Interviewer: The target is small ribosomal subunit protein uS10 from Coprothermobacter proteolyticus: MSAQRIRIKLRSYDHRLLDQSAKRIVEVAKRTGAKVAGPIPLPTDRRVYCVTRSPHIDKDSREHFEIKMHKRLIDIIDPTQETVSNLMSLELPAGVDIHLKL

The starting nanobody, numbered sequentially along its chain, is: EVQLVESGGRLVRTGGSLRLSCAASGRDLGDYLTGWFRQAPGKEREVVAAILVFFGVMWHADFVKGRFTISRDNAKNTVYLQMNSLKPEDTAVYYCAASDNIFPNREYDYWGQGTQVTVSS

Computed backbone of the complex, before any changes:
Amino acid sequence: MSAQRIRIKLRSYDHRLLDQSAKRIVEVAKRTGAKVAGPIPLPTDRRVYCVTRSPHIDKDSREHFEIKMHKRLIDIIDPTQETVSNLMSLELPAGVDIHLKL
Amino acid sequence: EVQLVESGGRLVRTGGSLRLSCAASGRDLGDYLTGWFRQAPGKEREVVAAILVFFGVMWHADFVKGRFTISRDNAKNTVYLQMNSLKPEDTAVYYCAASDNIFPNREYDYWGQGTQVTVSS
Repeated sequence: MSAQRIRIKLRSYDHRLLDQSAKRIVEVAKRTGAKVAGPIPLPTDRRVYCVTRSPHIDKDSREHFEIKMHKRLIDIIDPTQETVSNLMSLELPAGVDIHLKL
Repeated sequence: EVQLVESGGRLVRTGGSLRLSCAASGRDLGDYLTGWFRQAPGKEREVVAAILVFFGVMWHADFVKGRFTISRDNAKNTVYLQMNSLKPEDTAVYYCAASDNIFPNREYDYWGQGTQVTVSS
């Protein structure tokens, strides 16, 4: 009989919300007796945008903006019914994108 | 890739009971968090209850606790919402939804067409 796990992938443009959310998930899992692997940082996705600062100024006054998507991976190993129930009740900020794989 | 079909919505009197069904096809609901939502006229859609089908772990919104119960029948690939002590405020279109998430208040990826529940005086 294989061990059950819940794999949670977290993504956010705000690394502070991401790490805060990851910490809450880990605390719930540990408090309920499950084992935790992670949070493991995954490669950050980066996109760079170039925009003109002013429409009336020449092209040499352009600015660059960088958008980073931060990612974390958490495995919760042998979760109990209490683990799952407490995770379902956990309130996480809307700016954190969450995907799971059972 | 999962298709959801709600049924069981009808007119009932205040204080009555009703059971809604959400039958799934295409994929096993055991891979999903399945939720019931409702939307009354002029209001935003709100989550009523959810179940992480694989574990059988249920969640209910505070405004329905004690009155509504979510449940499952894995053999039929179906999730139910038992609604008791119905009030006129419960009048809404009820939707079944599924997600590959564990959090009931997050976005859901798959939606049914909805079933109308009307509670009269």

Designer: Every structure and binding outcome here comes from a computed prediction, and none from a measurement.

Interviewer: What happens with tyrosine in place of the binder's Asn101?

Designer: It is predicted to diminish binding. Asn101, in CDR3, forms a hydrogen bond to the backbone of the target's Ile98, whereas the tyrosine variant cannot be placed reliably on the target. A large ring may fit poorly where a short amide approaches the backbone.

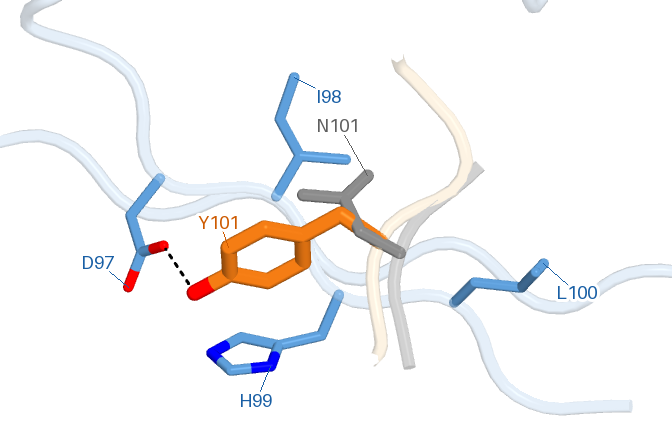
Tyrosine (orange) in place of the binder's Asn101 (gray), with target residues Asp97 to Leu100 in blue. Each close-up shows one of several predicted models, with close polar atoms joined by dashes; the discussion ignores those that don't recur across predictions.

Interviewer: And methionine in place of Phe55, in CDR2?

Designer: Predicted binding stays about level, so phenylalanine remains. Its ring rests against the target's Ile6, Pro79 and Val84. Methionine keeps the backbone hydrogen bond to target Gln81 and lies against Gln81 and Val84, while the binder's Leu52 loses touch with target Met88. A flexible hydrophobic chain seems an adequate substitute.

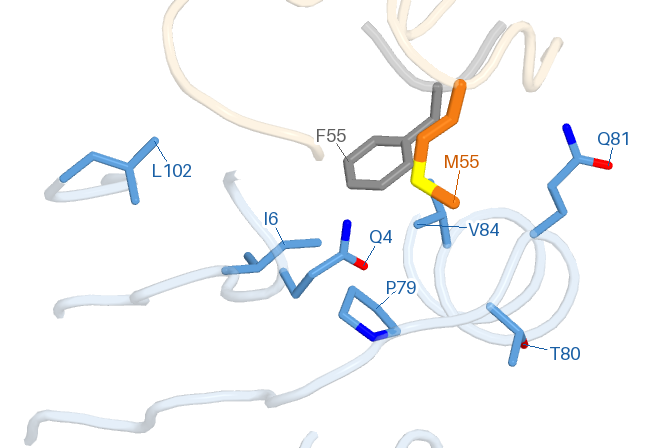
Methionine in place of the binder's Phe55, near target Ile6, Pro79, Gln81 and Val84.

Interviewer: What about methionine in place of the binder's Asn101?

Designer: The modelled interaction gets weaker, and no dependable binding arrangement emerges. Methionine cannot reproduce the amide's hydrogen bond to the backbone of target Ile98. Together with tyrosine, this suggests a preference for something compact and polar.

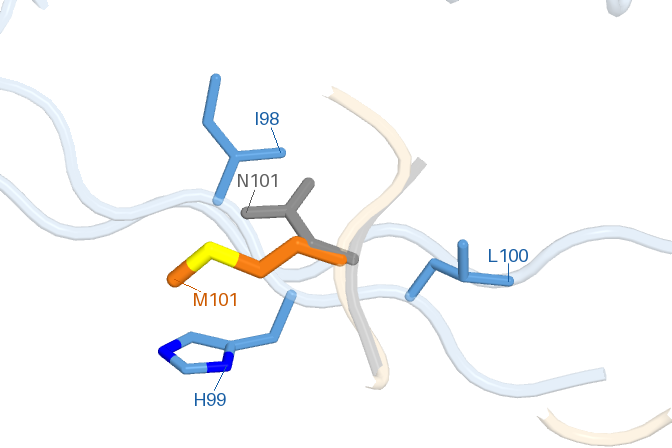
Methionine in place of the binder's Asn101, beside target Ile98, His99 and Leu100.

Interviewer: How does isoleucine in place of Asp100, in CDR3, fare?

Designer: It makes little difference to predicted binding, and aspartate stays. Both residues hydrogen-bond to the target's Leu100 backbone to backbone, which requires no particular side chain. Isoleucine adds contact with target His99, without evident benefit.

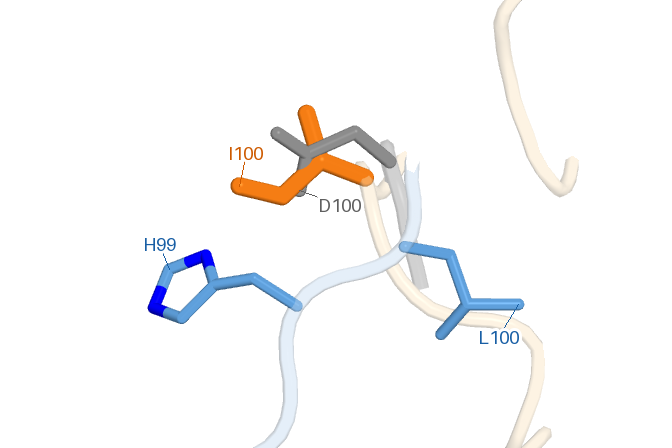
Isoleucine in place of the binder's Asp100, beside target His99 and Leu100.

Interviewer: What does isoleucine do in place of the binder's Phe55?

Designer: This mutation is predicted to diminish binding. Phenylalanine covers the target's Ile6, Pro79 and Val84, but with isoleucine the nanobody's placement becomes uncertain. Since methionine is tolerated, the trouble may be shape: isoleucine branches near the backbone and has less reach.

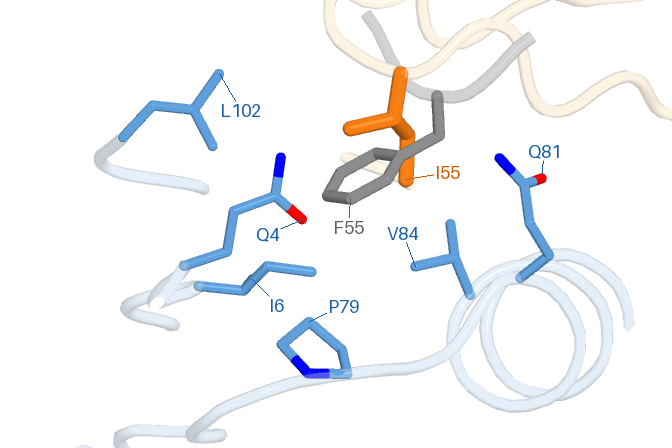
Isoleucine in place of the binder's Phe55, near target Ile6, Pro79, Gln81 and Val84.

Interviewer: And histidine in place of the binder's Asp100?

Designer: The modelled interaction gets stronger, and this variant becomes the parent sequence. Histidine preserves the backbone bond to target Leu100 and settles against target His99, while the binder's Phe103 gains contact with target Leu90. The ring may suit its neighbour, although isoleucine shows that merely touching His99 is not enough.

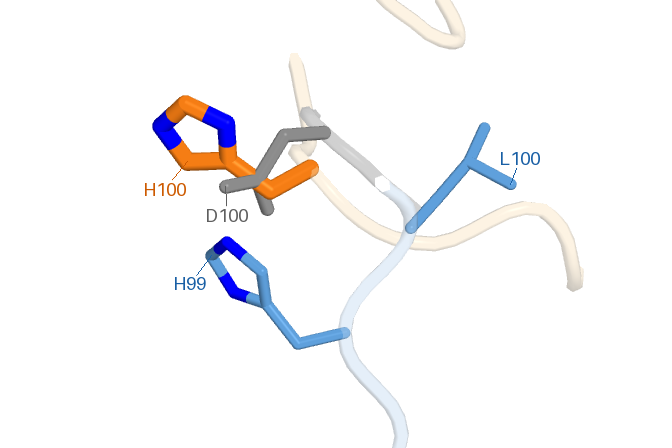
Histidine in place of the binder's Asp100, beside target His99 and Leu100.

Interviewer: What about histidine in place of Asn105, also in CDR3?

Designer: Binding is predicted to be much the same, so the mutation is left out. Asparagine only grazes the target's Glu91, and histidine makes no consistent contact. There seems to be little here to gain or lose.

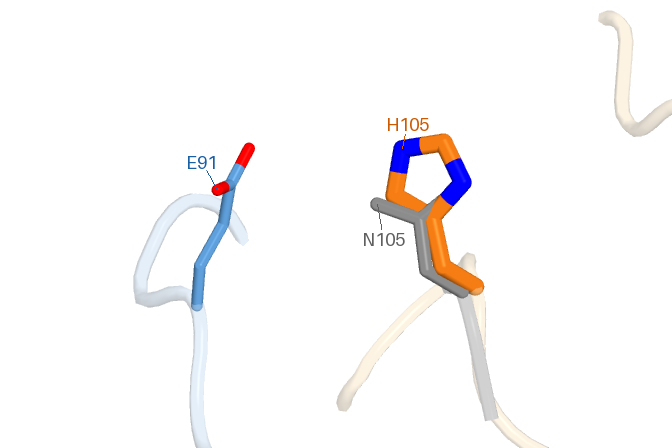
Histidine in place of the binder's Asn105, with target Glu91.

Interviewer: In CDR2, what comes of methionine in place of Leu52?

Designer: It is predicted to boost binding, and it joins His100 in the parent sequence. Leucine touches the target's Met88, while methionine reaches Val84 and Leu102 as well. The binder's Phe55 also gains contact with that leucine. The longer, unbranched chain probably follows this hydrophobic surface more closely.

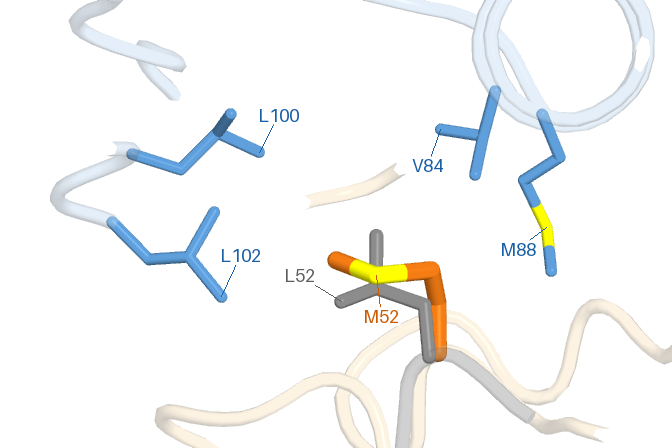
Methionine in place of the binder's Leu52, among target Val84, Met88, Leu100 and Leu102.

Interviewer: How about threonine in place of the binder's His100?

Designer: The modelled interaction gets much weaker. The backbone bond to target Leu100 survives, but the contact with target His99 disappears. A short side chain that branches early seems a poor replacement for the ring.

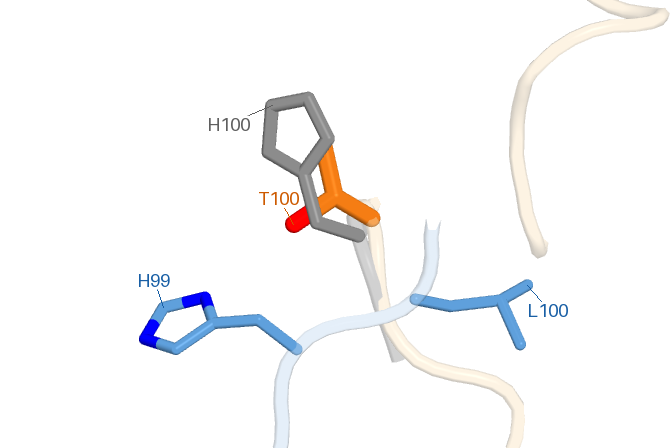
Threonine in place of the binder's His100, beside target His99 and Leu100.

Interviewer: And tryptophan in place of Arg106, in CDR3?

Designer: That is predicted to diminish binding sharply. Arginine donates hydrogen bonds to the backbone of Pro93 and Val96 in a target loop, and the variant has no trustworthy docked position. A rigid indole probably cannot match the reach and spread of arginine's hydrogen-bond donors.

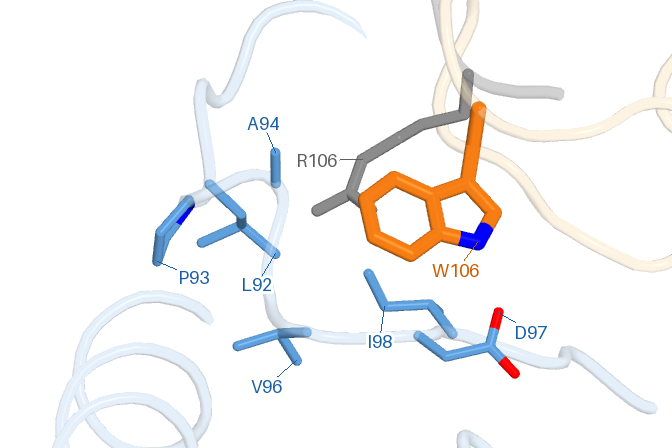
Tryptophan in place of the binder's Arg106, laid onto the parent's pose near target Leu92, Pro93 and Val96.

Interviewer: What happens with leucine in place of Phe103, in the same binder loop?

Designer: The modelled interaction gets stronger, so leucine enters the parent sequence. Phenylalanine contacts the target's Leu87, Leu90, Leu92 and Ile98, and leucine keeps all but Leu87. The contacts alone do not explain the gain, though a smaller aliphatic group may sit more comfortably among these side chains.

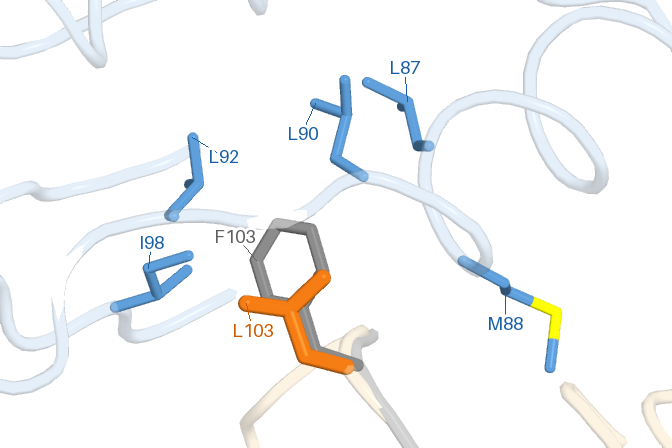
Leucine in place of the binder's Phe103, among target Leu87, Leu90, Leu92 and Ile98.

Interviewer: On this parent sequence, what does isoleucine do in place of His100?

Designer: It is predicted to diminish binding greatly. Isoleucine retains both the contact with target His99 and the backbone bond to target Leu100. The binder's Asn101 even regains its hydrogen bond to target Ile98, and its Leu103 picks up target Met88, so the contacts leave the drop unexplained. Isoleucine does share threonine's early branching, but it matches aspartate in the starting sequence, so the comparison and the surrounding sequence may both matter.

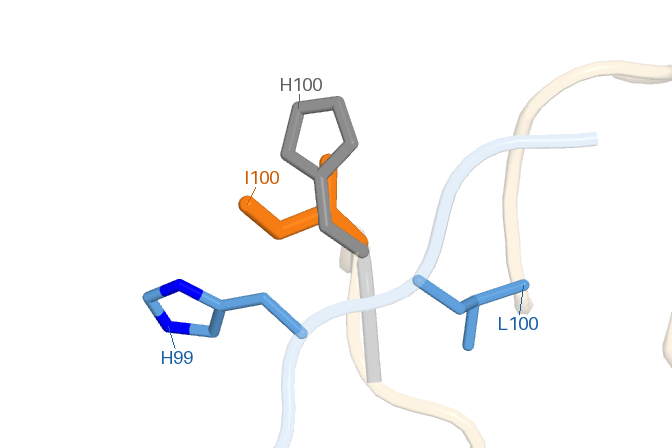
Isoleucine in place of the binder's His100, beside target His99 and Leu100.

Interviewer: What about threonine in place of Ile102, in CDR3?

Designer: The modelled interaction becomes far weaker. Isoleucine nestles among the target's Leu87, Met88 and Leu100, whereas the threonine variant finds no convincing fit. Shrinking the side chain and bringing a hydroxyl into this oily patch probably costs hydrophobic burial.

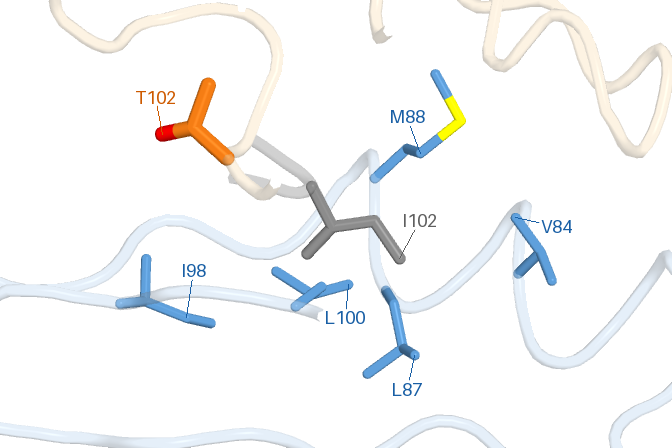
Threonine in place of the binder's Ile102, among target Leu87, Met88 and Leu100.

Interviewer: And arginine in place of the binder's Asn105?

Designer: Predicted binding is essentially unchanged, and asparagine stays. Neither side chain holds a lasting contact with the target. Elsewhere, the binder's Asn101 gains a hydrogen bond to the backbone of target Ile98, while its Leu103 loses contact with that residue. As with histidine, the position appears tolerant.

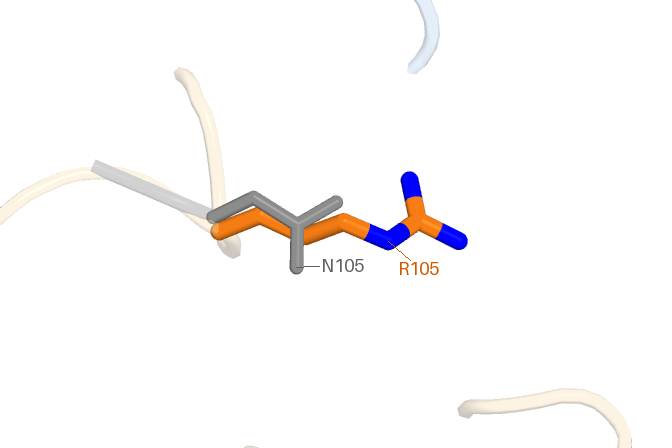
Arginine in place of the binder's Asn105, with no target residue near enough to be drawn.

Interviewer: How does phenylalanine fare in place of Val57, in CDR2?

Designer: This variant is predicted to diminish binding substantially. Valine lies along the target helix at Gln81, Val84, Ser85 and Met88. Phenylalanine gives up Ser85 and Met88 and extends to the target's Ile6, Pro79 and Thr80, into the area the binder's Phe55 occupies.

Phe55 in turn loses target Pro79, Val84 and its bond to Gln81, and meets target Arg5 instead. The binder's Phe54 now touches target Leu102, and the backbone of its Met58 bonds to Gln81, but these gains apparently cannot offset the displacement by the larger ring.

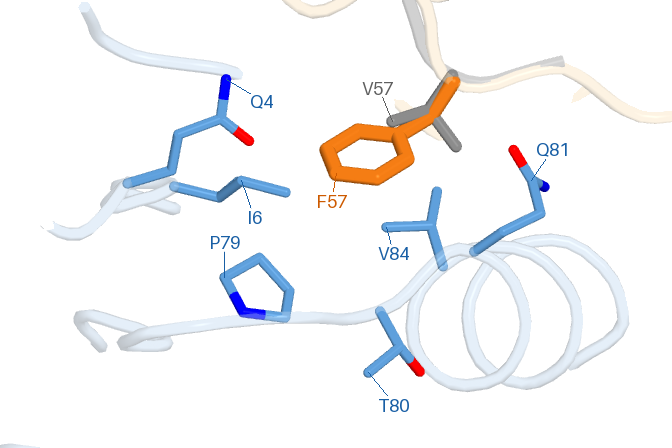
Phenylalanine in place of Val57, with the old binder laid onto the new pose near target Ile6, Pro79, Gln81 and Val84.

Interviewer: What comes of isoleucine in place of the binder's Arg106?

Designer: The modelled interaction gets much weaker. In this parent sequence, arginine bonds to the backbone of the target's Leu92, Pro93 and Val96. Isoleucine's side chain cannot donate hydrogen bonds, and the variant's position on the target is unresolved. Alongside tryptophan, this points to arginine's polar tip as an anchor.

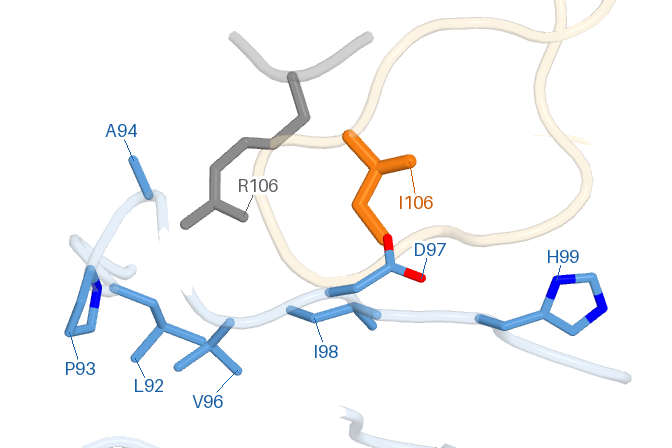
Isoleucine in place of the binder's Arg106, laid onto the parent's pose near target Leu92, Pro93 and Val96.

Interviewer: And leucine in place of the binder's His100?

Designer: Predicted binding holds steady, and histidine is kept. Leucine maintains the contact with target His99 and the backbone bond to target Leu100, while the binder's Phe54 and Phe55 pick up target Leu102 and Gln4, respectively. A ring thus seems unnecessary. Leucine branches farther from the backbone than isoleucine or threonine, which may be why it can stand in for histidine.

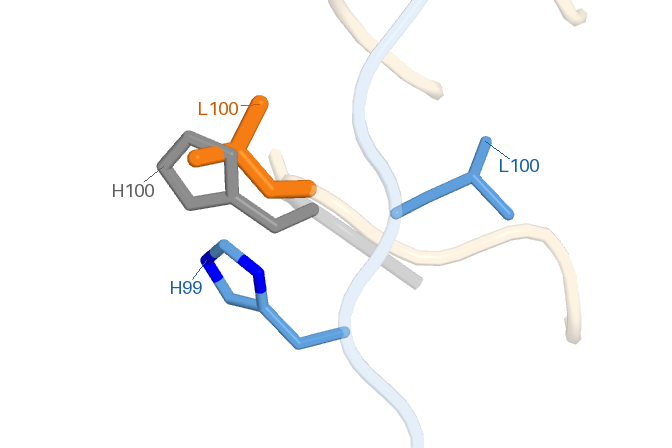
Leucine in place of the binder's His100, beside target His99 and Leu100.

Interviewer: What about alanine in place of Phe54, in CDR2?

Designer: The modelled interaction is about as strong as before, and the parent sequence stands. Phenylalanine leans on the target's Gln4, while alanine only brushes its Met1 and Leu102. The ring appears to contribute little at this edge of the site.

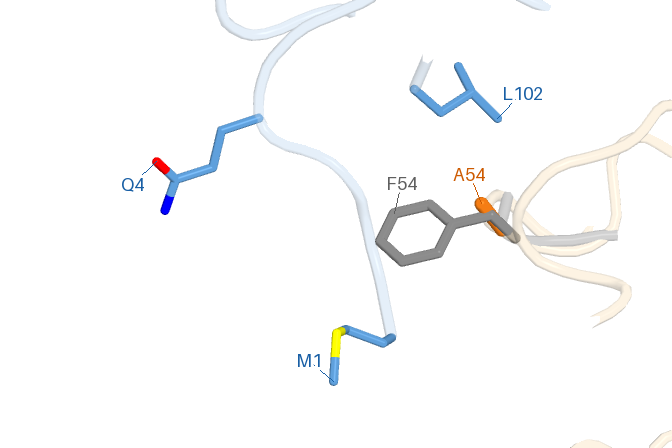
Alanine in place of the binder's Phe54, near target Met1, Gln4 and Leu102.

Interviewer: Which design ranks highest overall?

Designer: The one with methionine in place of Leu52, histidine in place of Asp100 and leucine in place of Phe103. Its interface is modelled with confidence, and its predicted binding is far stronger than that of the starting nanobody.

Its sequence is: EVQLVESGGRLVRTGGSLRLSCAASGRDLGDYLTGWFRQAPGKEREVVAAIMVFFGVMWHADFVKGRFTISRDNAKNTVYLQMNSLKPEDTAVYYCAASHNILPNREYDYWGQGTQVTVSS

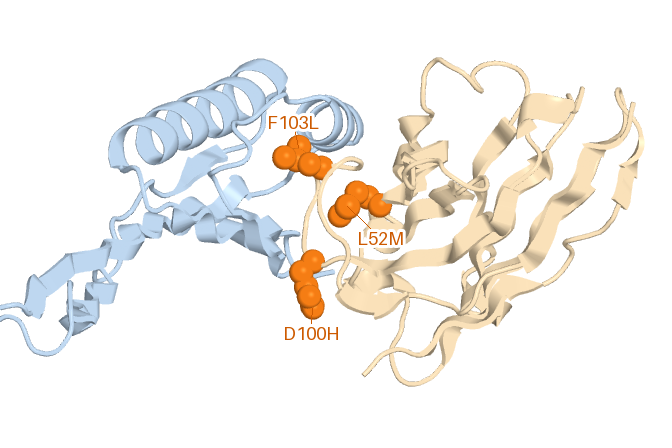
The whole final complex, with the target in pale blue, the binder in pale orange and the side chains that differ from the start as orange spheres.

Interviewer: What does this target want from a binder?

Designer: The predictions favor well-fitted hydrophobic side chains around the target helix bearing Val84, Leu87 and Met88, and on the neighbouring strands and loops. In CDR2, that means a flexible methionine at 52, phenylalanine or methionine at 55, and a compact valine at 57. In CDR3, it means isoleucine at 102 and leucine at 103, with Pro104 also resting against target Met88.

They also favor hydrogen bonds to the target's backbone. The binder's Arg106 holds the loop at target Leu92, Pro93 and Val96. Binder position 100 pairs its backbone with target Leu100, preferably with histidine or leucine lying against target His99, and asparagine is preferred at 101, beside target Ile98. Binder positions 54 and 105 look more forgiving.

The predictions disfavor tyrosine or methionine at 101, isoleucine at 55, a bulky ring at 57, a small polar residue at 102, early-branching replacements for His100, and hydrophobic replacements for Arg106. Throughout, they appear to reward a side chain's shape and fit more than added contact alone.